The target is the regulatory protein RecX from Micrococcaceae.

Target sequence: MLLRQLTASDKTAKQLKDKLIEKECPEDIAEEVIERYAEINLVDDERFAKSWTVARARSKGLARGAIKHELRSKGIDDELVAEALEQIDDEAEEQRARELVRVKLRPESMGVDRDRALRRLVGMLGRKGYNGSMAFKVAREEWNDRFGA

Starting binder: MKEEAEKILEKAKKAKENKGDIDARADIADEFQDLIEDVGDFADPEANKRLKELGKGLEEVDFSIPSDDAFEKLIRIGYKLKEVIEKVESKN

This is the structural model for those sequences.
């Protein structure tokens, strides 16, 4: 268990390489070390991307767009990103968007300009990676269900 | 809303102290963005200009910036947001 704290599930190849370079490891040596770690499965970007995707969707309600950005920023190859995103169920993703909006709709929301509130909700969903058409649909439907009209 | 800003600030300080839960910086930035949007419903045009500036600052916090610098920027933005909230709430 203790040695497994250093397994690939915690870090990407880029993250480990950047750490080595930060500690003044020559870049060519750092690349060789990372390659060796990949050969013995101490670094596994494919496994990281898949588990990251599931965890982020469940814990923060992020949609594909935001998770894709996170994975790319962590240095995951585009092919592995695409494979990880295939795990996302469309209906579950829409349901998470609805839950995010419901948390934002408070009793005080009835006194706020409806159009401004909808733009705010759409913006929030956009930051979380939902496409614009779904974001607008969800925000409008949830507002109408809660407040009617 | 001032209390919400204080909670997010405490999360940022704790995350910085724990030395790079690097994944926490994106979550904290998102929480500040959510709060900025909530405050904007009650803010006058001048306050909304300030809120927009703070939101742009949060977008500049990305995954490639070193963790300590990212959390320091988040904390600075959080204090500035708290100032804006206090002014917005004092007008009510």
């Amino acid at each position: 268990m203790l040695l497994r704290q250093l397994t690939a599930s915690d870090k990407t190849a880029k993250q480990l390489k950047d750490k080595l370079i930060e500690k003044e490891c020559p870049e060519d040596i750092a690349e060789e070390v990372i390659e060796r770690y990949a050969e013995i499965n101490l670094v596994d970007d494919e496994r990281f991307a898949k588990s990251w995707t599931v965890a982020r969707a469940r814990s923060k309600g992020l949609a594909r767009g935001a998770i894709k950005h996170e994975l790319r920023s962590k240095g995951i190859d585009d092919e592995l990103v695409a494979e990880a995103l295939e795990q996302i169920d469309d209906e579950a993703e829409e349901q998470r968007a609805r839950e995010l909006v419901r948390v934002k709709l408070r009793p005080e929301s009835m006194g706020v300009d409806r159009d401004r509130a909808l733009r705010r909700l759409v913006g929030m969903l956009g930051r979380k990676g939902y496409n614009g058409s779904m974001a607008f649909k969800v925000a409008r439907e949830e507002w109408n269900d809660r407040f009617g009209a | 809303m001032k209390e919400e800003a204080e909670k997010i600030l405490e999360k940022a300080k704790k995350a910085k102290e724990n030395k790079g839960d690097i994944d926490a910086r994106a979550d904290i930035a998102d929480e500040f963005q959510d709060l900025i949007e909530d405050v904007g419903d009650f803010a006058d045009p001048e306050a909304n200009k300030r809120l927009k500036e703070l939101g742009k600052g949060l977008e500049e916090v990305d995954f490639s910036i070193p963790s300590d610098d990212a959390f320091e920027k988040l904390i600075r933005i959080g204090y500035k947001l708290k100032e804006v909230i206090e002014k917005v709430e004092s007008k009510n």

All structures and binding effects described here are computed, and none is measured.

Trial 1. Does Asp30Trp+Asn48Asp weaken the starting binder's hold on RecX?

Result: Yes, it is predicted to. Binder Asp30, in helix 2, forms salt bridges with target Arg127 and Lys128, while Asn48, in helix 3, grazes target Arg116. The variant has no reliable pose, and the edits' effects cannot be separated. The parent sequence, meaning the best design so far, changes only when a trial improves on it.

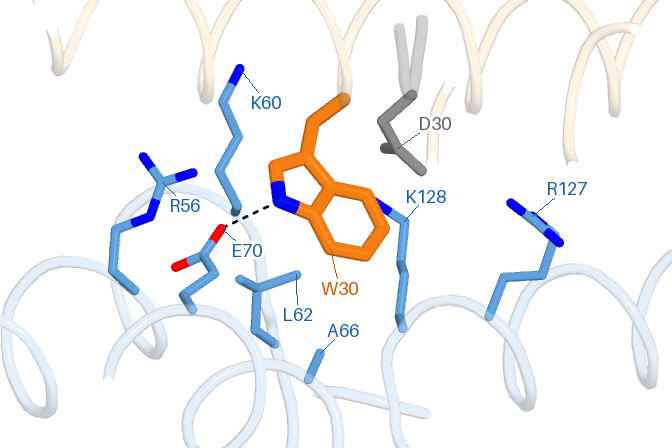
Asp30Trp near target Arg127 and Lys128, with the old side chain gray, the new one orange and target residues blue. Throughout, dashed lines are the polar contacts of just the one model drawn; some don't hold up in repeat predictions, and the text doesn't count them.

Trial 2. What is the net effect on binding of Asp30Trp alone?

Result: A predicted net loss, again with an uncertain pose. Tryptophan cannot replace the charge pairing with target Arg127 and Lys128, which probably matters in this parent sequence.

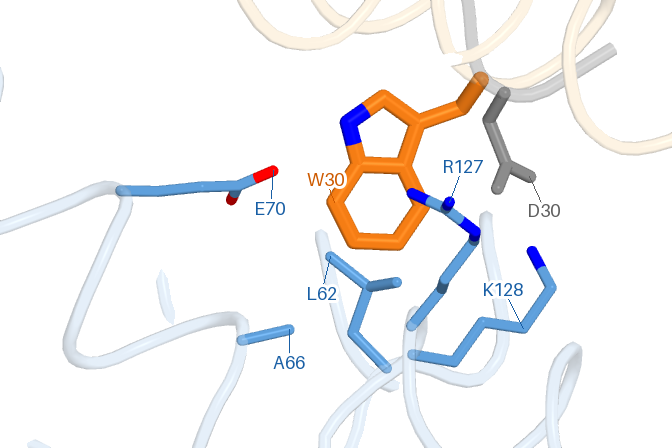
Asp30Trp with target Leu62, Arg127 and Lys128.

Trial 3. I need a binder at least as good as the parent sequence. Does Asp34Tyr+Glu37Leu clear that bar?

Result: No, it is predicted to fall short. Both helix 2 acids pair with target Arg127, and Asp34 also pairs with Lys128. The variant cannot be placed with confidence, plausibly because neutral side chains leave this basic patch without partners.

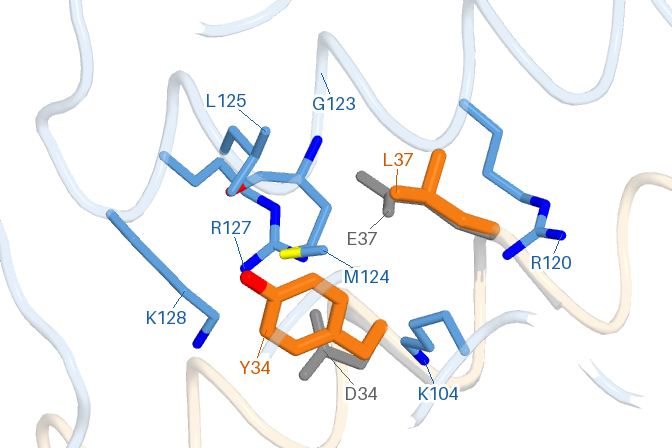
Asp34Tyr+Glu37Leu laid onto the earlier pose, near target Arg127 and Lys128.

Trial 4. Would Ala29Trp+Glu31Asp+Asp41Leu+Lys52Asp hurt the binder's grip?

Result: No, it is expected to improve it. In helix 2, Trp29 gains contact with target Arg127, and Asp31 keeps the salt bridge to Lys60. Position 41 trades contact with target Val112 and a salt bridge to Arg120 for packing against Lys104, Ala117 and Leu121, plus a backbone hydrogen bond to Ser109.

In helix 3, where Lys52 had no stable partner, Asp52 pairs with target Arg116 and Arg120. Added nonpolar packing and better charge matching may both help, though no edit is isolated. All four enter the parent sequence.

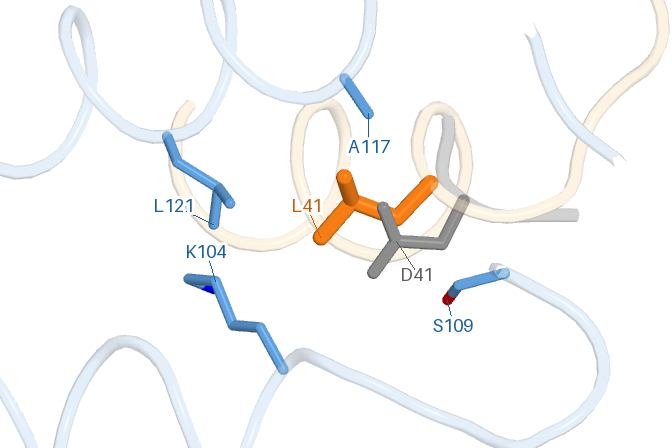
Asp41Leu with target Lys104, Ser109, Ala117 and Leu121, the old binder laid onto the new pose.

Trial 5. True or false: with Asp23Leu, the binder no longer binds as well as the parent sequence.

Result: True, predicted binding is far weaker. Leucine cannot make the salt bridge that Asp23, in helix 2, forms with target Lys74. No dependable pose emerges, suggesting that this pair anchors one end of the interface.

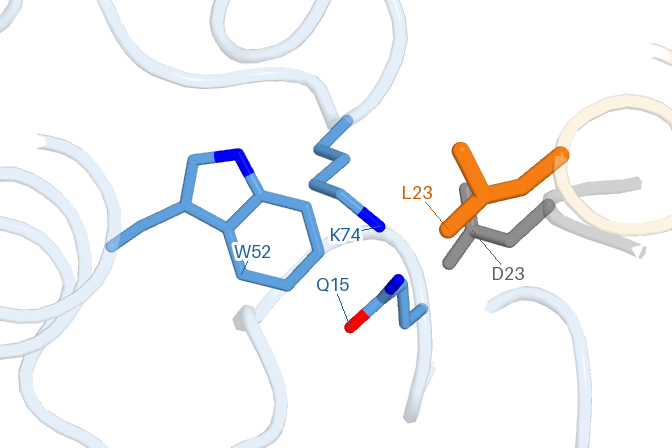
Asp23Leu laid onto the earlier pose, near target Trp52 and Lys74.

Trial 6. Does Asp27Met+Asp38Leu weaken binding?

Result: Yes, severely, according to the prediction. These helix 2 aspartates pair with target Arg56 and Lys104, respectively. Nonpolar replacements forfeit those salt bridges, a likely reason the pose becomes uncertain, though either edit could dominate.

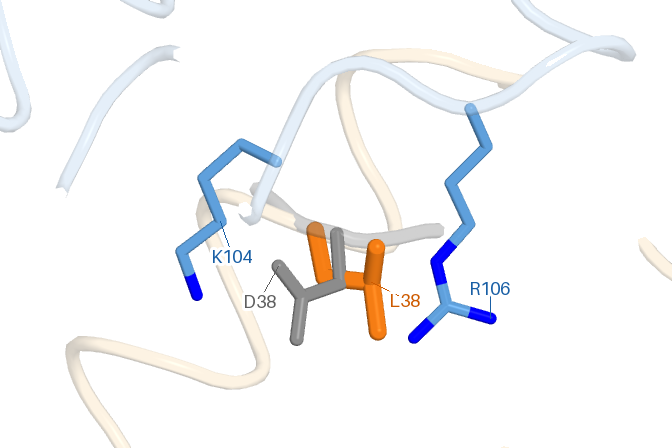
Asp38Leu with target Lys104 and Arg106.

Trial 7. What is the net effect on binding of Met1Tyr+Leu51Tyr?

Result: A large predicted loss. The binder's terminal Met1 only brushes target Arg106, as Leu51 in helix 3 does Arg120. The variant finds no convincing pose, which such marginal contacts do not explain.

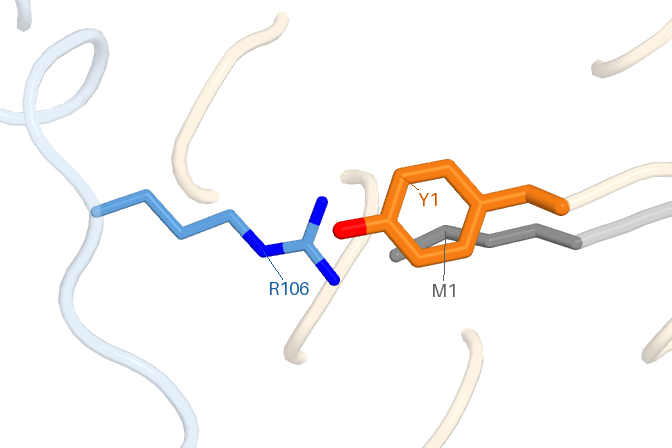
Met1Tyr beside target Arg106.

Trial 8. I need to match or beat the parent sequence. Does Asp38Asn+Leu41Phe manage that?

Result: No, it is predicted to fall far short, and its pose is unresolved. Asparagine resembles Asp38 in shape but lacks the charge that pairs with target Lys104. Phenylalanine adds bulk where Leu41 meets target Ala117 and Leu121. Either change could be costly.

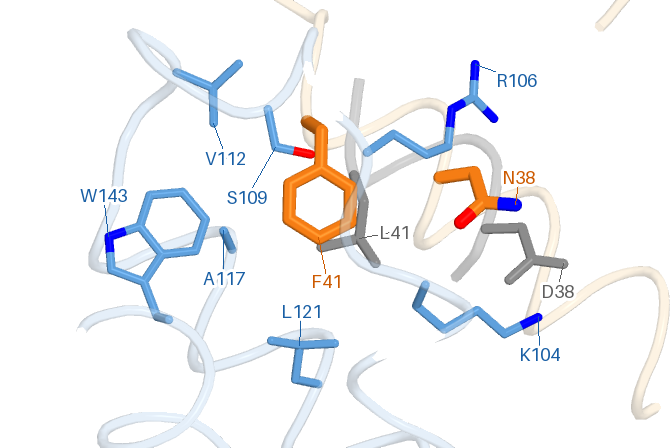
Asp38Asn+Leu41Phe with target Lys104, Ala117 and Leu121.

Trial 9. Would Asp52Ile hurt the binder's grip?

Result: Yes, it is expected to weaken binding. The salt bridges to target Arg116 and Arg120 vanish, and isoleucine finds no lasting partner. Binder Leu41 also shifts toward target Arg120, losing Lys104, Ser109 and Leu121. An acid at 52 thus seems to steady the neighboring packing as well.

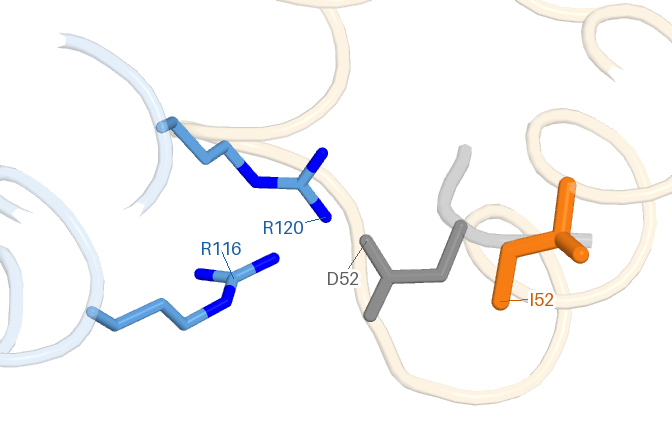
Asp52Ile with target Arg116 and Arg120.

Trial 10. True or false: with Phe42Met, the binder no longer binds as well as the parent sequence.

Result: False, it is predicted to bind better. Phe42, in helix 2, rests against target Glu108. Methionine keeps that contact and adds the loop residue Arg106, while binder Glu37 gains contact with target Lys104. A nonaromatic side chain may fit this spot more easily than a flat ring. Met42 is carried forward.

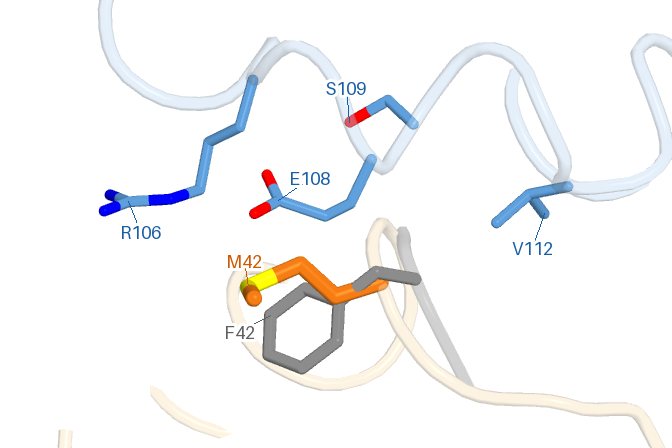
Phe42Met with target Arg106 and Glu108.

Trial 11. Does Gln33His+Glu37Asp weaken binding?

Result: No, it is predicted to strengthen it. His33, in helix 2, lies against target Arg127 as glutamine did. Glu37 lay against target Lys104 and Met124, whereas the shorter Asp37 forms salt bridges with Arg120 and Arg127. Better placement of the charge is a plausible cause, but histidine may contribute. Both edits are kept.

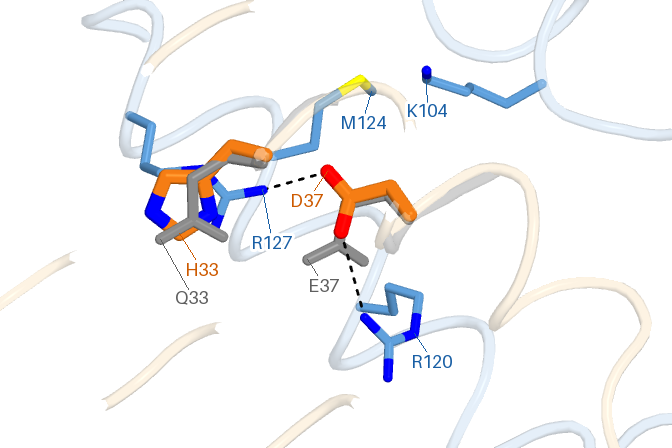
Gln33His+Glu37Asp with target Lys104, Arg120, Met124 and Arg127.

Trial 12. What is the net effect on binding of Gly40Leu+Asn48Gln?

Result: A large computed loss. Gly40, in helix 2, scarcely reaches the target, while leucine presses against target Arg120. Gln48 hydrogen-bonds to target Arg116 instead of Arg120, and binder Asp37 loses its salt bridge to Arg120. The larger side chains may together disturb the polar network around that arginine.

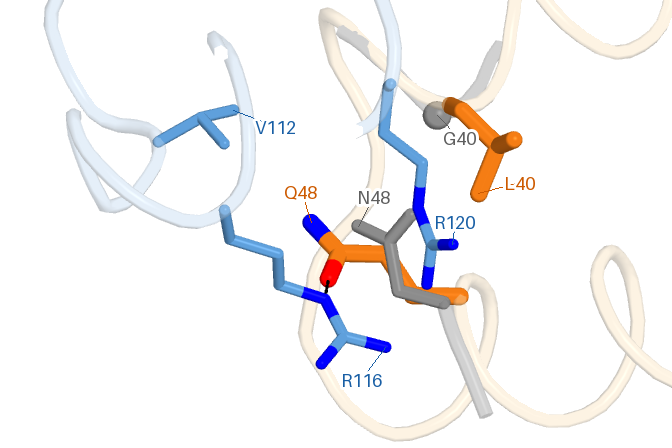
Gly40Leu+Asn48Gln with target Val112, Arg116 and Arg120.

Trial 13. I need a binder no worse than the parent sequence. Does His33Tyr+Leu41Asp qualify?

Result: No, its predicted binding is much weaker, with no trustworthy pose. Tyrosine enlarges the ring beside target Arg127, and aspartate returns a charge to where Leu41 packs against target Ala117 and Leu121. Losing that packing is a likely cost, but the edits are not separated.

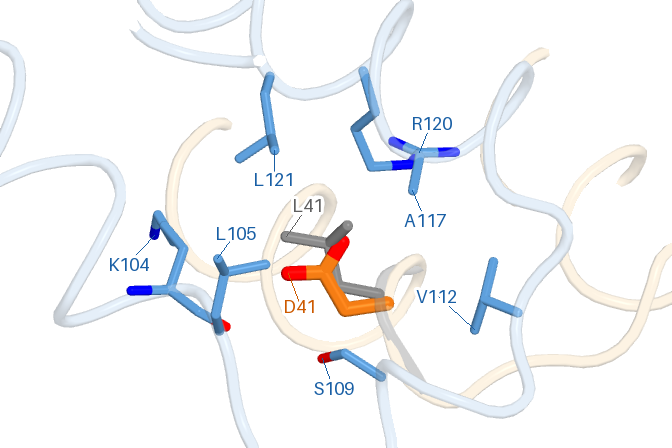
Leu41Asp laid onto the earlier pose, near target Lys104, Ala117, Arg120 and Leu121.

Trial 14. Would Asn48Asp hurt the binder's grip?

Result: No, predicted binding holds about steady. Asn48 touches target Arg116 and hydrogen-bonds to Arg120, while aspartate forms salt bridges with both. Binder Asp52 already pairs with these arginines, so another acid may add little. The parent sequence keeps Asn48.

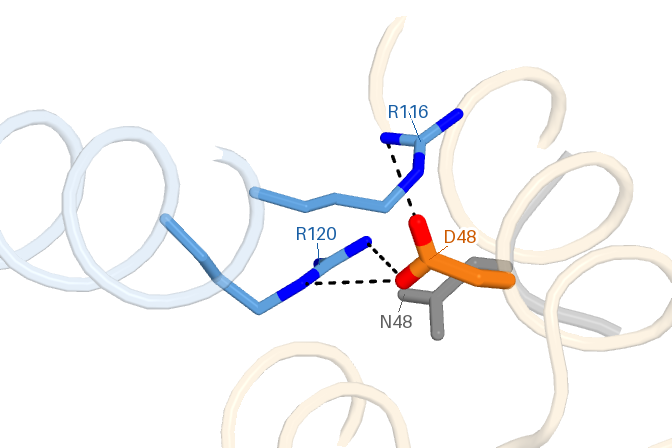
Asn48Asp with target Arg116 and Arg120.

Trial 15. True or false: with Ser64Tyr, the binder no longer binds as well as the parent sequence.

Result: False, it is predicted to bind about as well. Ser64, in a binder loop, has no consistent contact, whereas tyrosine reaches target His69 with a hydrogen bond. A peripheral bond may barely repay the cost of displacing water. Ser64 stays.

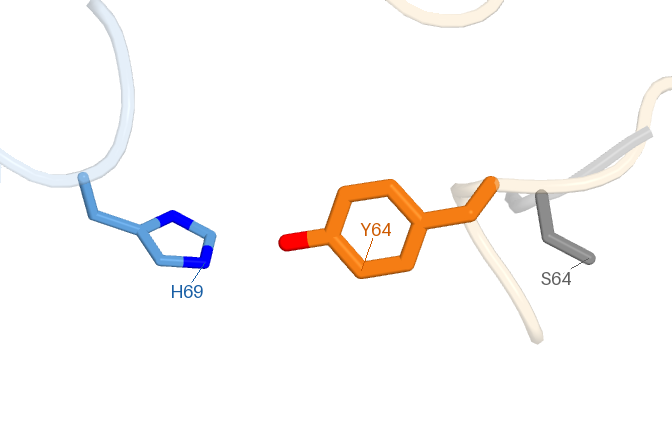
Ser64Tyr beside target His69.

Trial 16. Does Leu51Trp+Asp52Tyr weaken binding?

Result: Yes, the predicted drop is large. Trp51 leans on target Arg120 more than leucine did, but Tyr52 gives up the salt bridges to Arg116 and Arg120. Binder Asp37 also loses its pairing with Arg120, and new contacts elsewhere do not compensate. As with Asp52Ile, removing the acid probably hurts, though tryptophan may add to the loss.

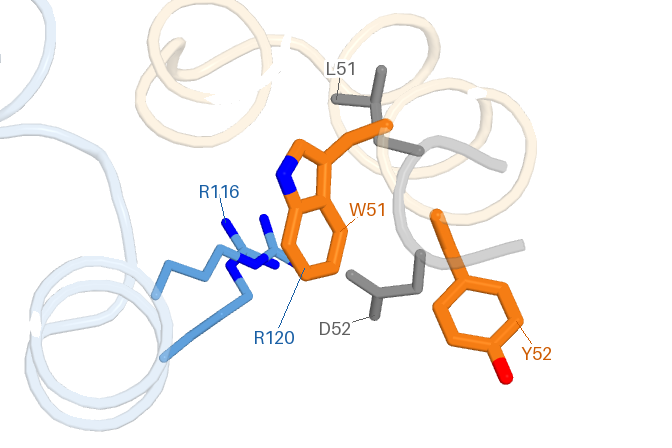
Leu51Trp+Asp52Tyr with target Arg116 and Arg120.

Trial 17. What is the net effect on binding of Leu41Phe alone?

Result: A predicted net loss. Phenylalanine retains leucine's contacts with target Lys104, Ala117, Arg120 and Leu121, and the backbone hydrogen bond to Ser109. The contacts leave the loss unexplained, although the ring may simply fit less snugly.

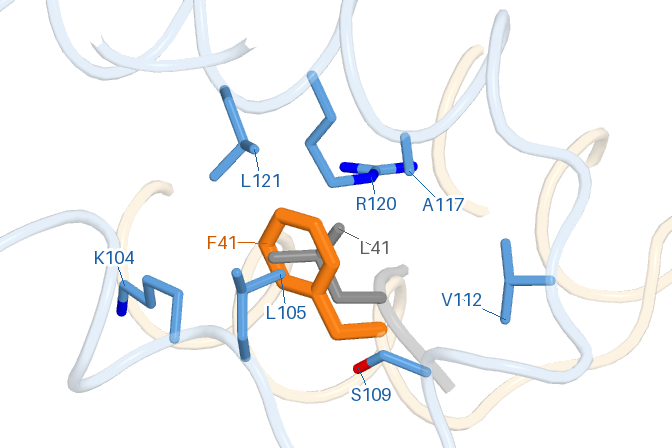
Leu41Phe with target Lys104, Ser109, Ala117, Arg120 and Leu121.

Trial 18. I need a binder at least as good as the parent sequence. Does Asp30Trp+Met42Ile clear that bar?

Result: Yes, and it is predicted to surpass it. In this parent sequence Asp30 only skims target Arg56, whereas tryptophan packs against Lys60, Leu62, Arg127 and Lys128. Met42 now touches just target Glu108, and isoleucine regains Arg106. Binder Trp29 leaves target Arg127, while His33 gains a hydrogen bond to it.

Unlike in trials 1 and 2, Asp30 has no salt bridges to lose, which may be why tryptophan is now accommodated. Its share of the gain cannot be separated from isoleucine's, and both edits are kept.

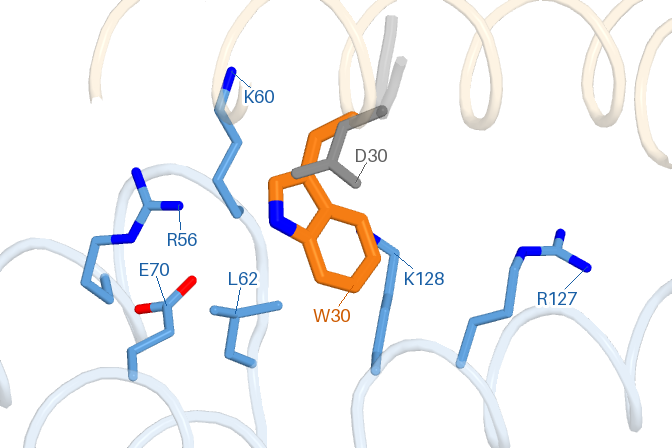
Asp30Trp with target Lys60, Leu62, Arg127 and Lys128.

This variant is the best overall, with a confidently modelled interface and far better predicted binding than the starting design.

Final binder: MKEEAEKILEKAKKAKENKGDIDARADIWWDFHDLIDDVGLIADPEANKRLDELGKGLEEVDFSIPSDDAFEKLIRIGYKLKEVIEKVESKN

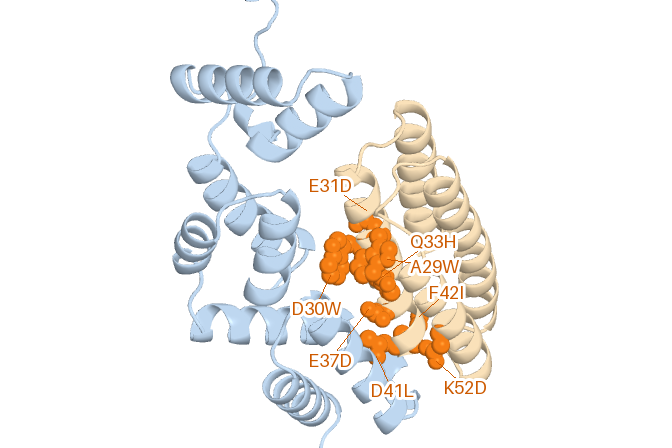
The final complex, with the target pale blue, the binder pale orange and side chains that differ from the start as orange spheres.

The predictions favor a binder that meets this basic surface with well-placed acids. Along helix 2, binder Asp23, Asp27, Asp31, Asp34 and Asp38 pair with target Lys74, Arg56, Lys60, Lys128 and Lys104, respectively, while Asp37 engages Arg120 and Arg127. From helix 3, Asp52 holds target Arg116 and Arg120, supported by asparagine or aspartate at 48. Single edits give the clearest case for the acids at 23 and 52.

Among these charges, the predictions favor leucine at binder position 41 against target Ala117 and Leu121, and methionine or isoleucine at 42 beside Arg106 and Glu108. Histidine at 33 suits target Arg127, and tryptophan fits at 30 in a design where that position no longer supplies salt bridges.

They disfavor neutralizing paired acids, placing phenylalanine at 41 or 42, and enlarging binder residues 40 and 48 together near target Arg120. An extra polar contact, as at 48 or 64, does not necessarily improve predicted binding.